The binder, a nanobody, covers two helical stretches and an adjoining proline-containing loop on GTA-gp10, a phage tail tube protein from Rhodobacterales. This surface mixes hydrophobic side chains with acidic and polar ones. Every structure and outcome here is a computational prediction, and no binding has been measured.

Target sequence: MNSKRGGVTLLVDGTNYDVRVTTNAMVRYQDHSGESFLDGIAALQTSQSDVRRMRNLFWAGVSHIEDMTPEKAGDLMDEVGFAVALEKVSEAAALAFPQPSDGDAVGNGRAAKAAKPKKPTT

Starting nanobody: DVQLVESGGGSVQAGGSLRLSCAASGKTFSIYAMGWFRQAPGKEREGVAAGSFKTGRTYYADSVKGRFTVSLDNAENTVYLQMNSLKPEDTALYYCAASRLAPINWLNERFYAYWGQGTQVTVSS

Predicted starting complex, target first:
């Protein structure tokens, strides 16, 4: 688990919301929904027909914000659309986990960086 | 629905190069990510390289870093894999995969919902 959590910004009607998938966000998701956060996100890859799952996953990503309820998260989703909201929570989730080695130094023009620290740093 | 078509597989001597390509068609939604997975006989399918159409970031398995390069063409919804300095252990069936959301782990197949049929790469010593 990445202990330094990054967030992504979602702009809704002039207000910036920090979408951030912390350990507590994932626990709140599981407590609320009965399934793990990772299983929920994986399910969205194959089907986006379960509105309850979609709202609960997005809510988890904004649940760190004071007074944010699943219903208020749903209102935000109505403003930006499901596609944008789910994209943001998926981006935030990807930031929360260690990634495979970054090979950008060779092929993509970005300078080489220790994007995935070696095991000794955990 | 989304259809992924791979091309560019074949046989090559160790040390050689191959370039794979995969185009996505028939989609009714934006594709966030595409990547390459491979399966050697008797082994689990493993992630090789992947990238984001949204951010341009790329990710590699440690075993191919520095030898393989993934690149993306957003206009053509196409991902490429340039494979250099090929080794016999790179022999595998290579699959193209796509995701409509950011994969939580970019090289874990559970986060990719759309798959090609695969193209064989054979590296002889």
């Amino acid at each position: 688990m990445n202990s330094k959590r990054g967030g992504v910004t979602l702009l809704v009607d002039g207000t910036n919301y920090d979408v951030r998938v912390t350990t507590n966000a994932m626990v709140r998701y599981q407590d609320h929904s009965g399934e793990s956060f990772l299983d929920g996100i994986a399910a969205l890859q194959t089907s986006q027909s379960d509105v309850r799952r979609m709202r609960n996953l997005f809510w988890a990503g904004v649940s760190h914000i004071e007074d944010m309820t699943p219903e208020k998260a749903g209102d935000l989703m109505d403003e930006v659309g499901f596609a944008v909201a789910l994209e943001k929570v998926s981006e935030a989730a990807a930031l929360a986990f260690p990634q495979p080695s970054d090979g950008d130094a060779v092929g993509n023009g970005r300078a080489a960086k220790a994007a995935k620290p070696k095991k000794p740093t955990t | 629905d989304v259809q992924l078509v791979e091309s560019g597989g074949g046989s090559v001597q160790a040390g050689g190069s191959l370039r794979l390509s995969c185009a996505a068609s028939g989609k009714t939604f934006s594709i966030y990510a595409m990547g390459w997975f491979r399966q050697a006989p008797g082994k689990e399918r493993e992630g090789v390289a992947a990238g984001s159409f949204k951010t341009g970031r790329t990710y590699y398995a440690d075993s191919v870093k520095g030898r393989f390069t993934v690149s993306l063409d957003n206009a053509e919804n196409t991902v490429y894999l340039q494979m250099n300095s090929l080794k016999p252990e790179d022999t595998a069936l290579y699959y193209c995969a796509a995701s409509r959301l950011a994969p939580i782990n970019w090289l874990n197949e559970r986060f990719y919902a759309y798959w090609g049929q695969g193209t064989q790469v054979t590296v002889s010593s």

Residues are numbered sequentially along each chain, not by an antibody scheme. Substitutions are always in the binder, and the residues they contact belong to the target. Each step starts from, and is compared with, the best design so far.

Problem 1. In CDR1, Tyr32 rests against the target's Glu87 and Glu91 and hydrogen-bonds to Glu91. What is the effect of Tyr32 to Arg?

Solution. The predicted effect is negative. Arginine forms a salt bridge with Glu87 but loses Glu91, and two binder framework contacts with the target's Ser101 disappear. Reaching both glutamates may matter more than pairing charges with one.

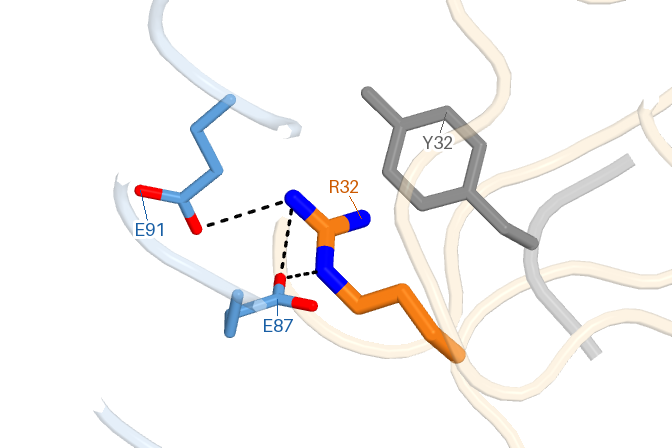
Tyr32 to Arg beside Glu87 and Glu91, with the old side chain gray, the new one orange and target residues blue. These views use one predicted model apiece and draw its polar contacts as dashes; a bond that most other predictions lack is treated as absent in the text.

Problem 2. Ala102 in CDR3 lies against Ser90 and Glu91, with a backbone hydrogen bond to Ser90. How does Ala102 to Gly fare?

Solution. It ranks lower. Glycine only grazes the target's Gln45 and Ser90, and the bond is gone. The methyl group probably helps seat the loop on this helix.

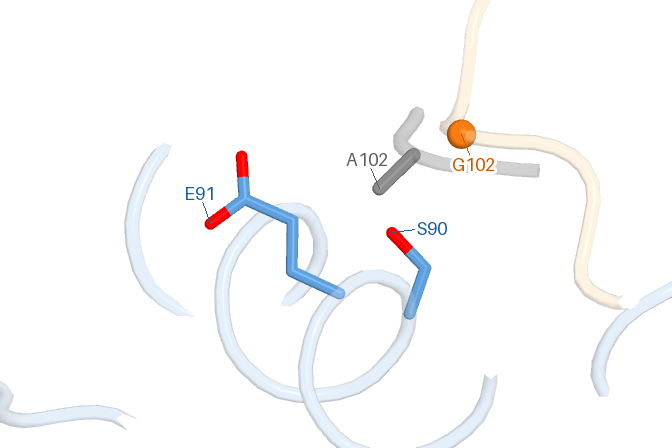
Ala102 to Gly, with the target's Ser90 and Glu91.

Problem 3. Leu107 in CDR3 leans on the target's Pro100. What follows from Leu107 to Gly?

Solution. The variant outperforms in silico and becomes the best design so far. Glycine makes no lasting contact, but the binder shifts: its Trp106 takes over Pro100 and its Leu101 backbone bonds to Gln45, while a few other contacts lapse. The gain may come from this rearrangement rather than from glycine itself.

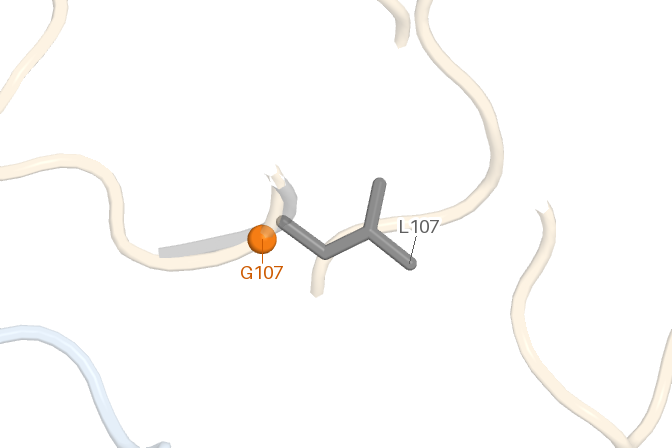
Leu107 to Gly, with the old binder overlaid on the new pose and no target residue near enough to draw.

Problem 4. Glu109 in CDR3 has no persistent target partner. Does Glu109 to Met matter?

Solution. It is predicted to be neutral and is not kept. Methionine finds no partner either, suggesting that this side chain contributes little.

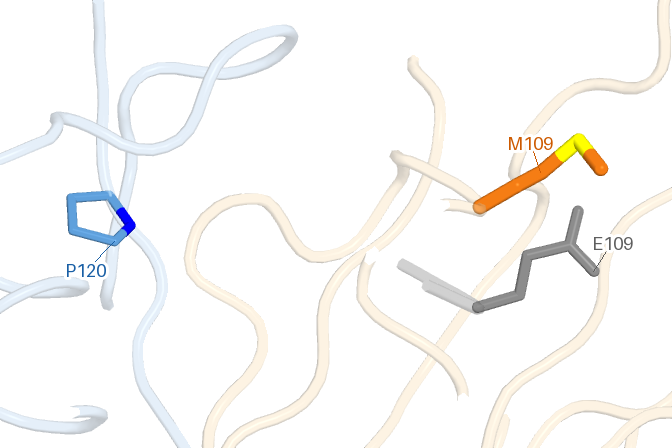
Glu109 to Met, with the target's Pro120.

Problem 5. Ile104 in CDR3 sits among Leu38, Ile41, Ala93 and Phe97, and its backbone bonds to the target's Gln99. What does Ile104 to Val do?

Solution. It is predicted to stabilize the complex and is carried forward. Valine keeps the same partners, so the contacts do not explain the gain. The smaller side chain may simply fit this hydrophobic pocket more comfortably.

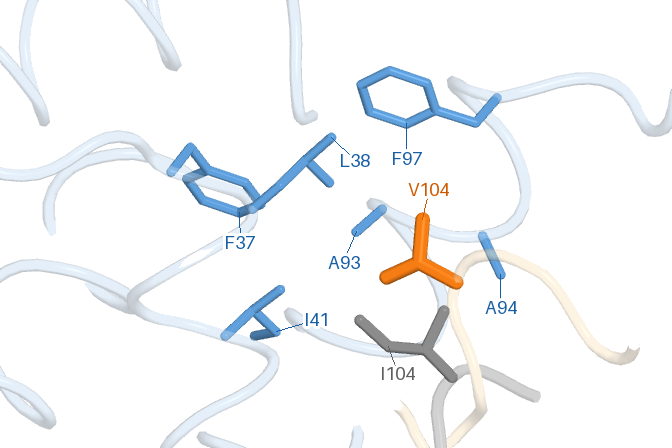
Ile104 to Val among the target's Leu38, Ile41, Ala93 and Phe97.

Problem 6. Leu101 in CDR3 nestles against Leu44, Leu86 and Ser90, with a backbone bond to Gln45. How does Leu101 to Asp compare?

Solution. It is predicted to be strongly deleterious. Only that backbone bond survives, and the binder's Ala102 loses its bond to Ser90. A carboxylate is probably a costly neighbor for two leucines.

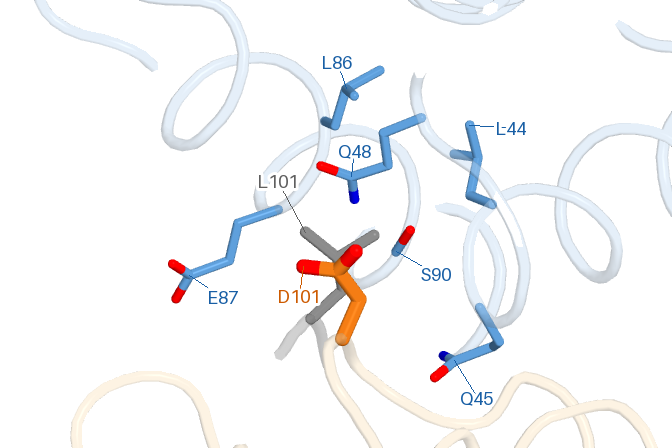
Leu101 to Asp near the target's Leu44, Gln45, Leu86 and Ser90.

Problem 7. The binder's Arg110, in CDR3, forms a salt bridge with Asp39 and touches Ala42. What happens with Arg110 to His?

Solution. The design underperforms in silico. The shorter, mostly uncharged histidine keeps Ala42 but not the salt bridge, and the binder's Val104 loses Ile41. These losses may contribute, though neither need be decisive.

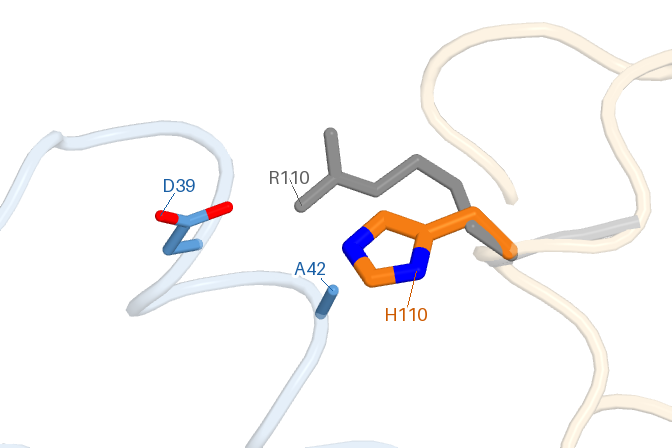
Arg110 to His by the target's Asp39 and Ala42, with the old binder overlaid on the new pose.

Problem 8. Arg100 in CDR3 lies along Gln45 and Gln48, with a backbone bond to Gln45. Where does Arg100 to Asn rank?

Solution. It ranks about level, so arginine stays. Asparagine keeps that bond and adds one to the Gln45 backbone, perhaps offsetting the lost packing.

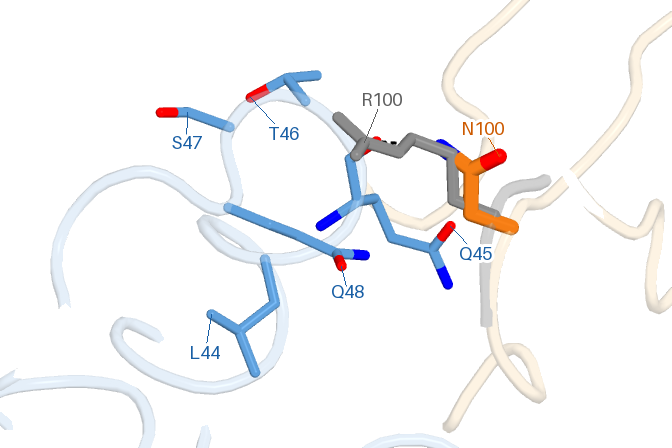
Arg100 to Asn beside the target's Leu44 through Gln48.

Problem 9. Tyr32 still spans Glu87 and Glu91, hydrogen-bonding to the latter. What about Tyr32 to Asn?

Solution. This substitution is predicted to destabilize the complex. Asparagine just brushes Glu87, and the binder's Ala102 loses Glu91. As with arginine, failing to reach Glu91 is a likely cost.

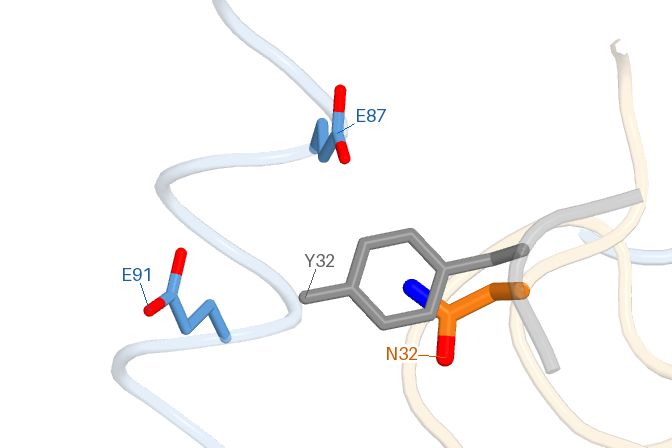
Tyr32 to Asn, with the target's Glu87 and Glu91.

Problem 10. Arg100 again contacts Gln45 and Gln48. How does Arg100 to Phe perform?

Solution. It ranks far lower. Phenylalanine retains the Gln45 contacts but loses Gln48. Asparagine also gave up Gln48 without penalty, so the likelier trouble is a nonpolar ring at a polar site.

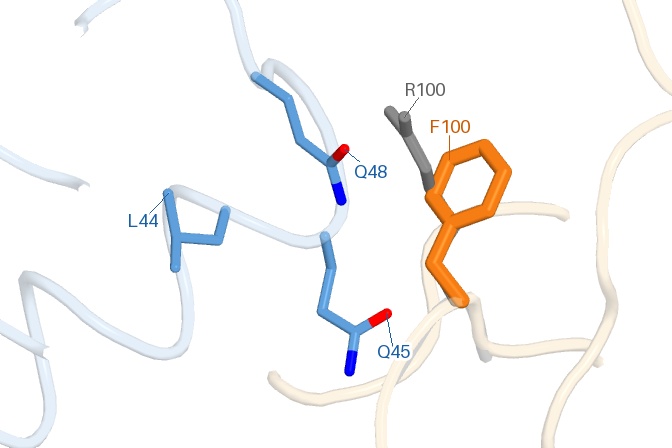
Arg100 to Phe near the target's Leu44, Gln45 and Gln48, with the old binder overlaid on the new pose.

Problem 11. In CDR3, Arg100 contacts Gln45 and Gln48, Trp106 now only skims the target's Gln99, and Arg110 engages Asp39 and Ala42. What results from combining Arg100 to Leu, Trp106 to Tyr and Arg110 to Lys?

Solution. The predicted effect is strongly negative. Tyrosine and lysine preserve their predecessors' contacts, while leucine keeps only the backbone bond to Gln45. Leucine is a plausible culprit, echoing phenylalanine, but this step cannot isolate it.

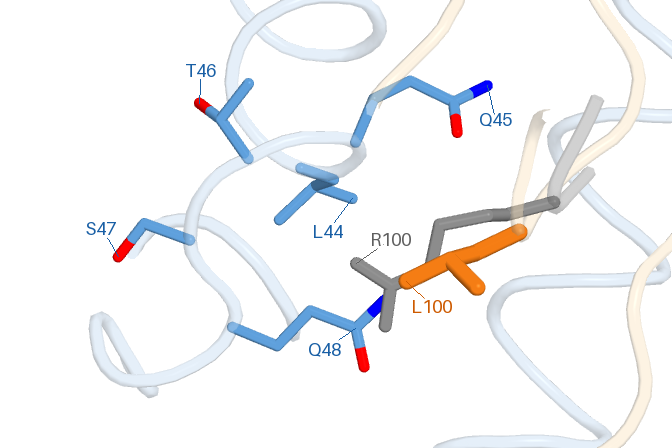
Arg100 to Leu beside the target's Leu44 through Gln48.

Problem 12. Thr58 in CDR2 grazes the target's Asn108, and Arg110 engages Asp39 and Ala42. Phe111 in CDR3 rests on Ala42 with a backbone bond to Gln45. How do Thr58 to Ile, Arg110 to Val and Phe111 to Tyr fare together?

Solution. The set is predicted to be neutral and is dropped. Isoleucine makes no regular contact, valine keeps only Ala42, and tyrosine behaves like phenylalanine. The Asp39 salt bridge thus seems dispensable here, perhaps offset by new contacts from the binder's Asn105 and Trp106 to the target's Pro100.

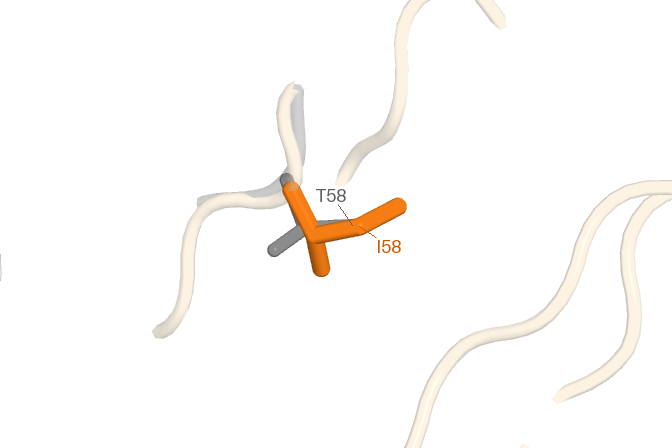
Thr58 to Ile, with the old binder overlaid on the new pose and no target residue near enough to draw.

Problem 13. In CDR3, Ser99 and Trp106 lightly touch the target's Gln45 and Gln99 respectively, and Gly107 has no stable partner. What comes of Ser99 to Ala, Trp106 to Tyr and Gly107 to Leu?

Solution. The combination is predicted to be beneficial, and all three are kept. Alanine still only brushes Gln45, tyrosine lies against Gln99 and bonds to it through its backbone, and the restored leucine meets Pro100. The binder's Lys54 also gains a salt bridge with Glu91. A closer hold on the target loop may help, but no single substitution can be credited.

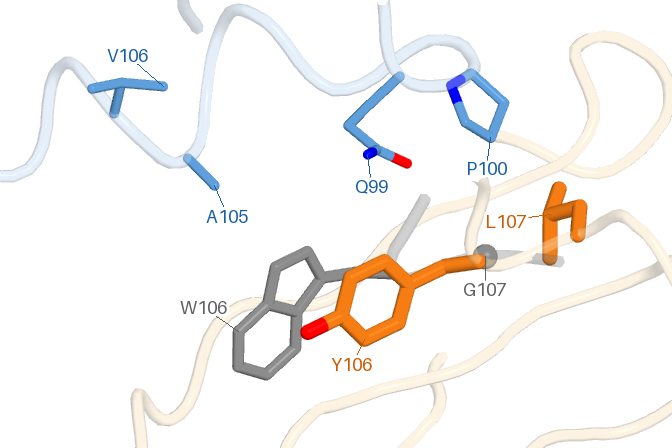
Trp106 to Tyr and Gly107 to Leu, with the target's Gln99, Pro100, Ala105 and Val106.

Problem 14. Thr58 grazes the target's Asp102 and Ala105. Leu101 contacts Leu44, Leu86, Glu87 and Gln45, while Ala102 bonds to Ser90 and touches Glu91. What is the effect of Thr58 to Ser, Leu101 to Tyr and Ala102 to Ile?

Solution. The design underperforms badly in silico. Serine has no lasting contact, tyrosine loses Glu87, and isoleucine packs without the Ser90 bond. The binder's Tyr32 also loses Glu91. Two bulkier neighbors may crowd the helix, though their effects cannot be separated.

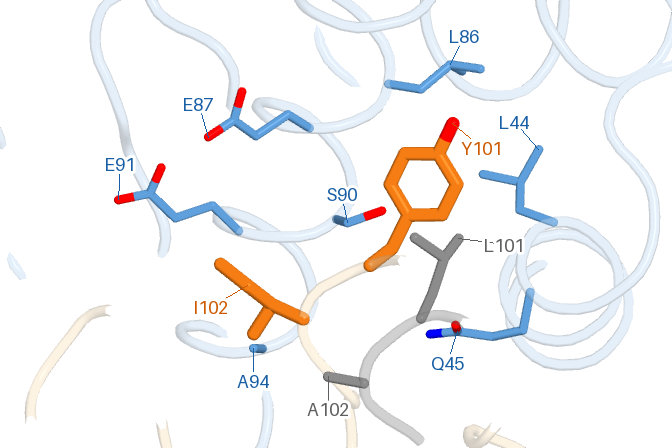
Leu101 to Tyr and Ala102 to Ile near the target's Leu44, Leu86, Ser90 and Glu91.

Problem 15. Ala102 retains its Ser90 bond and Glu91 contact. How does Ala102 to Pro compare?

Solution. It ranks lower. Proline touches Glu87, Ser90 and Glu91, but has no backbone NH to donate. The Ser90 bond vanishes, as it did with glycine and isoleucine, which probably explains part of the decline.

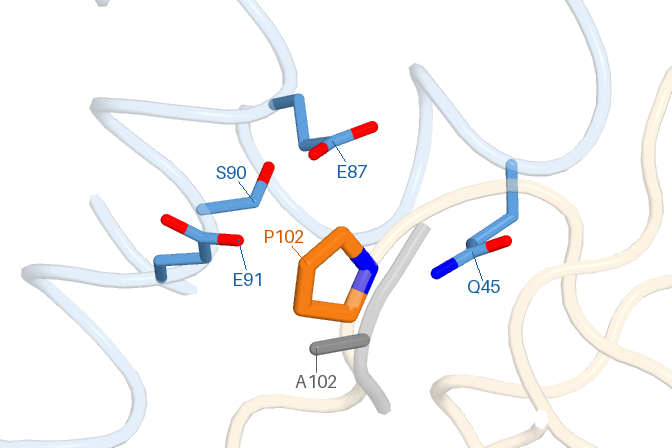
Ala102 to Pro among the target's Gln45, Glu87, Ser90 and Glu91.

Problem 16. Arg100 still contacts Gln45 and Gln48. What does Arg100 to Asn do in the current design?

Solution. The ranking is essentially unchanged, and arginine is retained. Asparagine again trades packing for an extra bond to the Gln45 backbone, suggesting that polarity matters more here than charge.

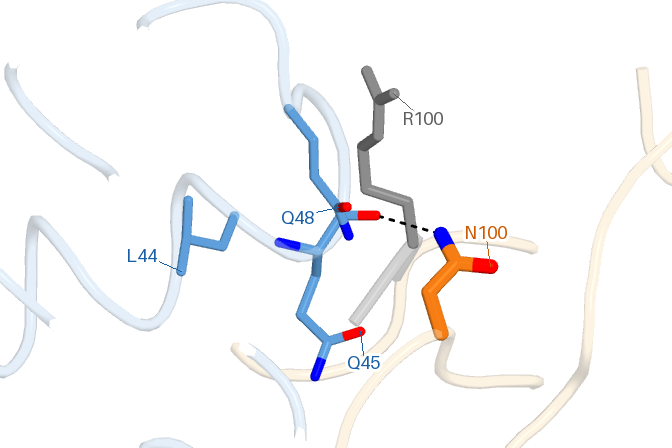
Arg100 to Asn, with the target's Leu44, Gln45 and Gln48.

The best design overall comes from step 13. It differs from the start by Ser99 to Ala, Ile104 to Val and Trp106 to Tyr, with Leu107 restored. It ranks far higher than the starting nanobody, and its interface is predicted with confidence.

Final nanobody: DVQLVESGGGSVQAGGSLRLSCAASGKTFSIYAMGWFRQAPGKEREGVAAGSFKTGRTYYADSVKGRFTVSLDNAENTVYLQMNSLKPEDTALYYCAAARLAPVNYLNERFYAYWGQGTQVTVSS

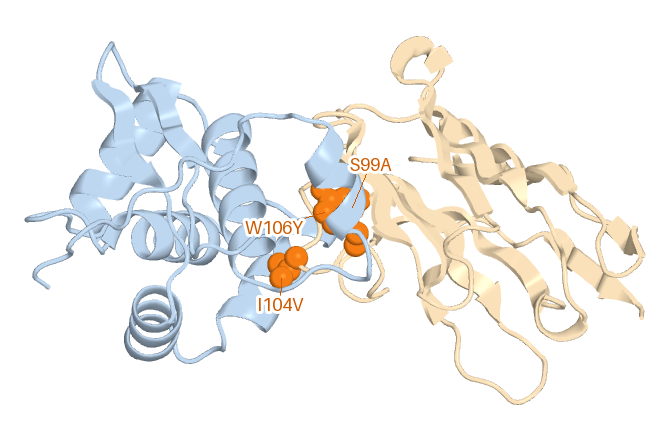
The final complex, with the target pale blue, the binder pale orange and side chains that differ from the start as orange spheres.

The predictions favor an interface carried mainly by CDR3. They prefer binder Leu101 against the target's Leu44 and Leu86, Ala102 with its backbone bond to Ser90, and a compact hydrophobic Val104 against Leu38, Ala93 and Phe97. In CDR1, they favor Tyr32 spanning Glu87 and Glu91.

Binder position 100 does best with a polar side chain, arginine or asparagine, beside Gln45. Arg110 suits the target's Asp39, although that salt bridge appears replaceable. Tyr106 and Leu107 fit the target's Gln99 and Pro100, with support only as part of a combination.

The predictions argue against an acid at binder position 101, nonpolar bulk at 100, glycine or proline at 102, histidine at 110, enlarging 101 and 102 together, and replacements for Tyr32 that abandon Glu91.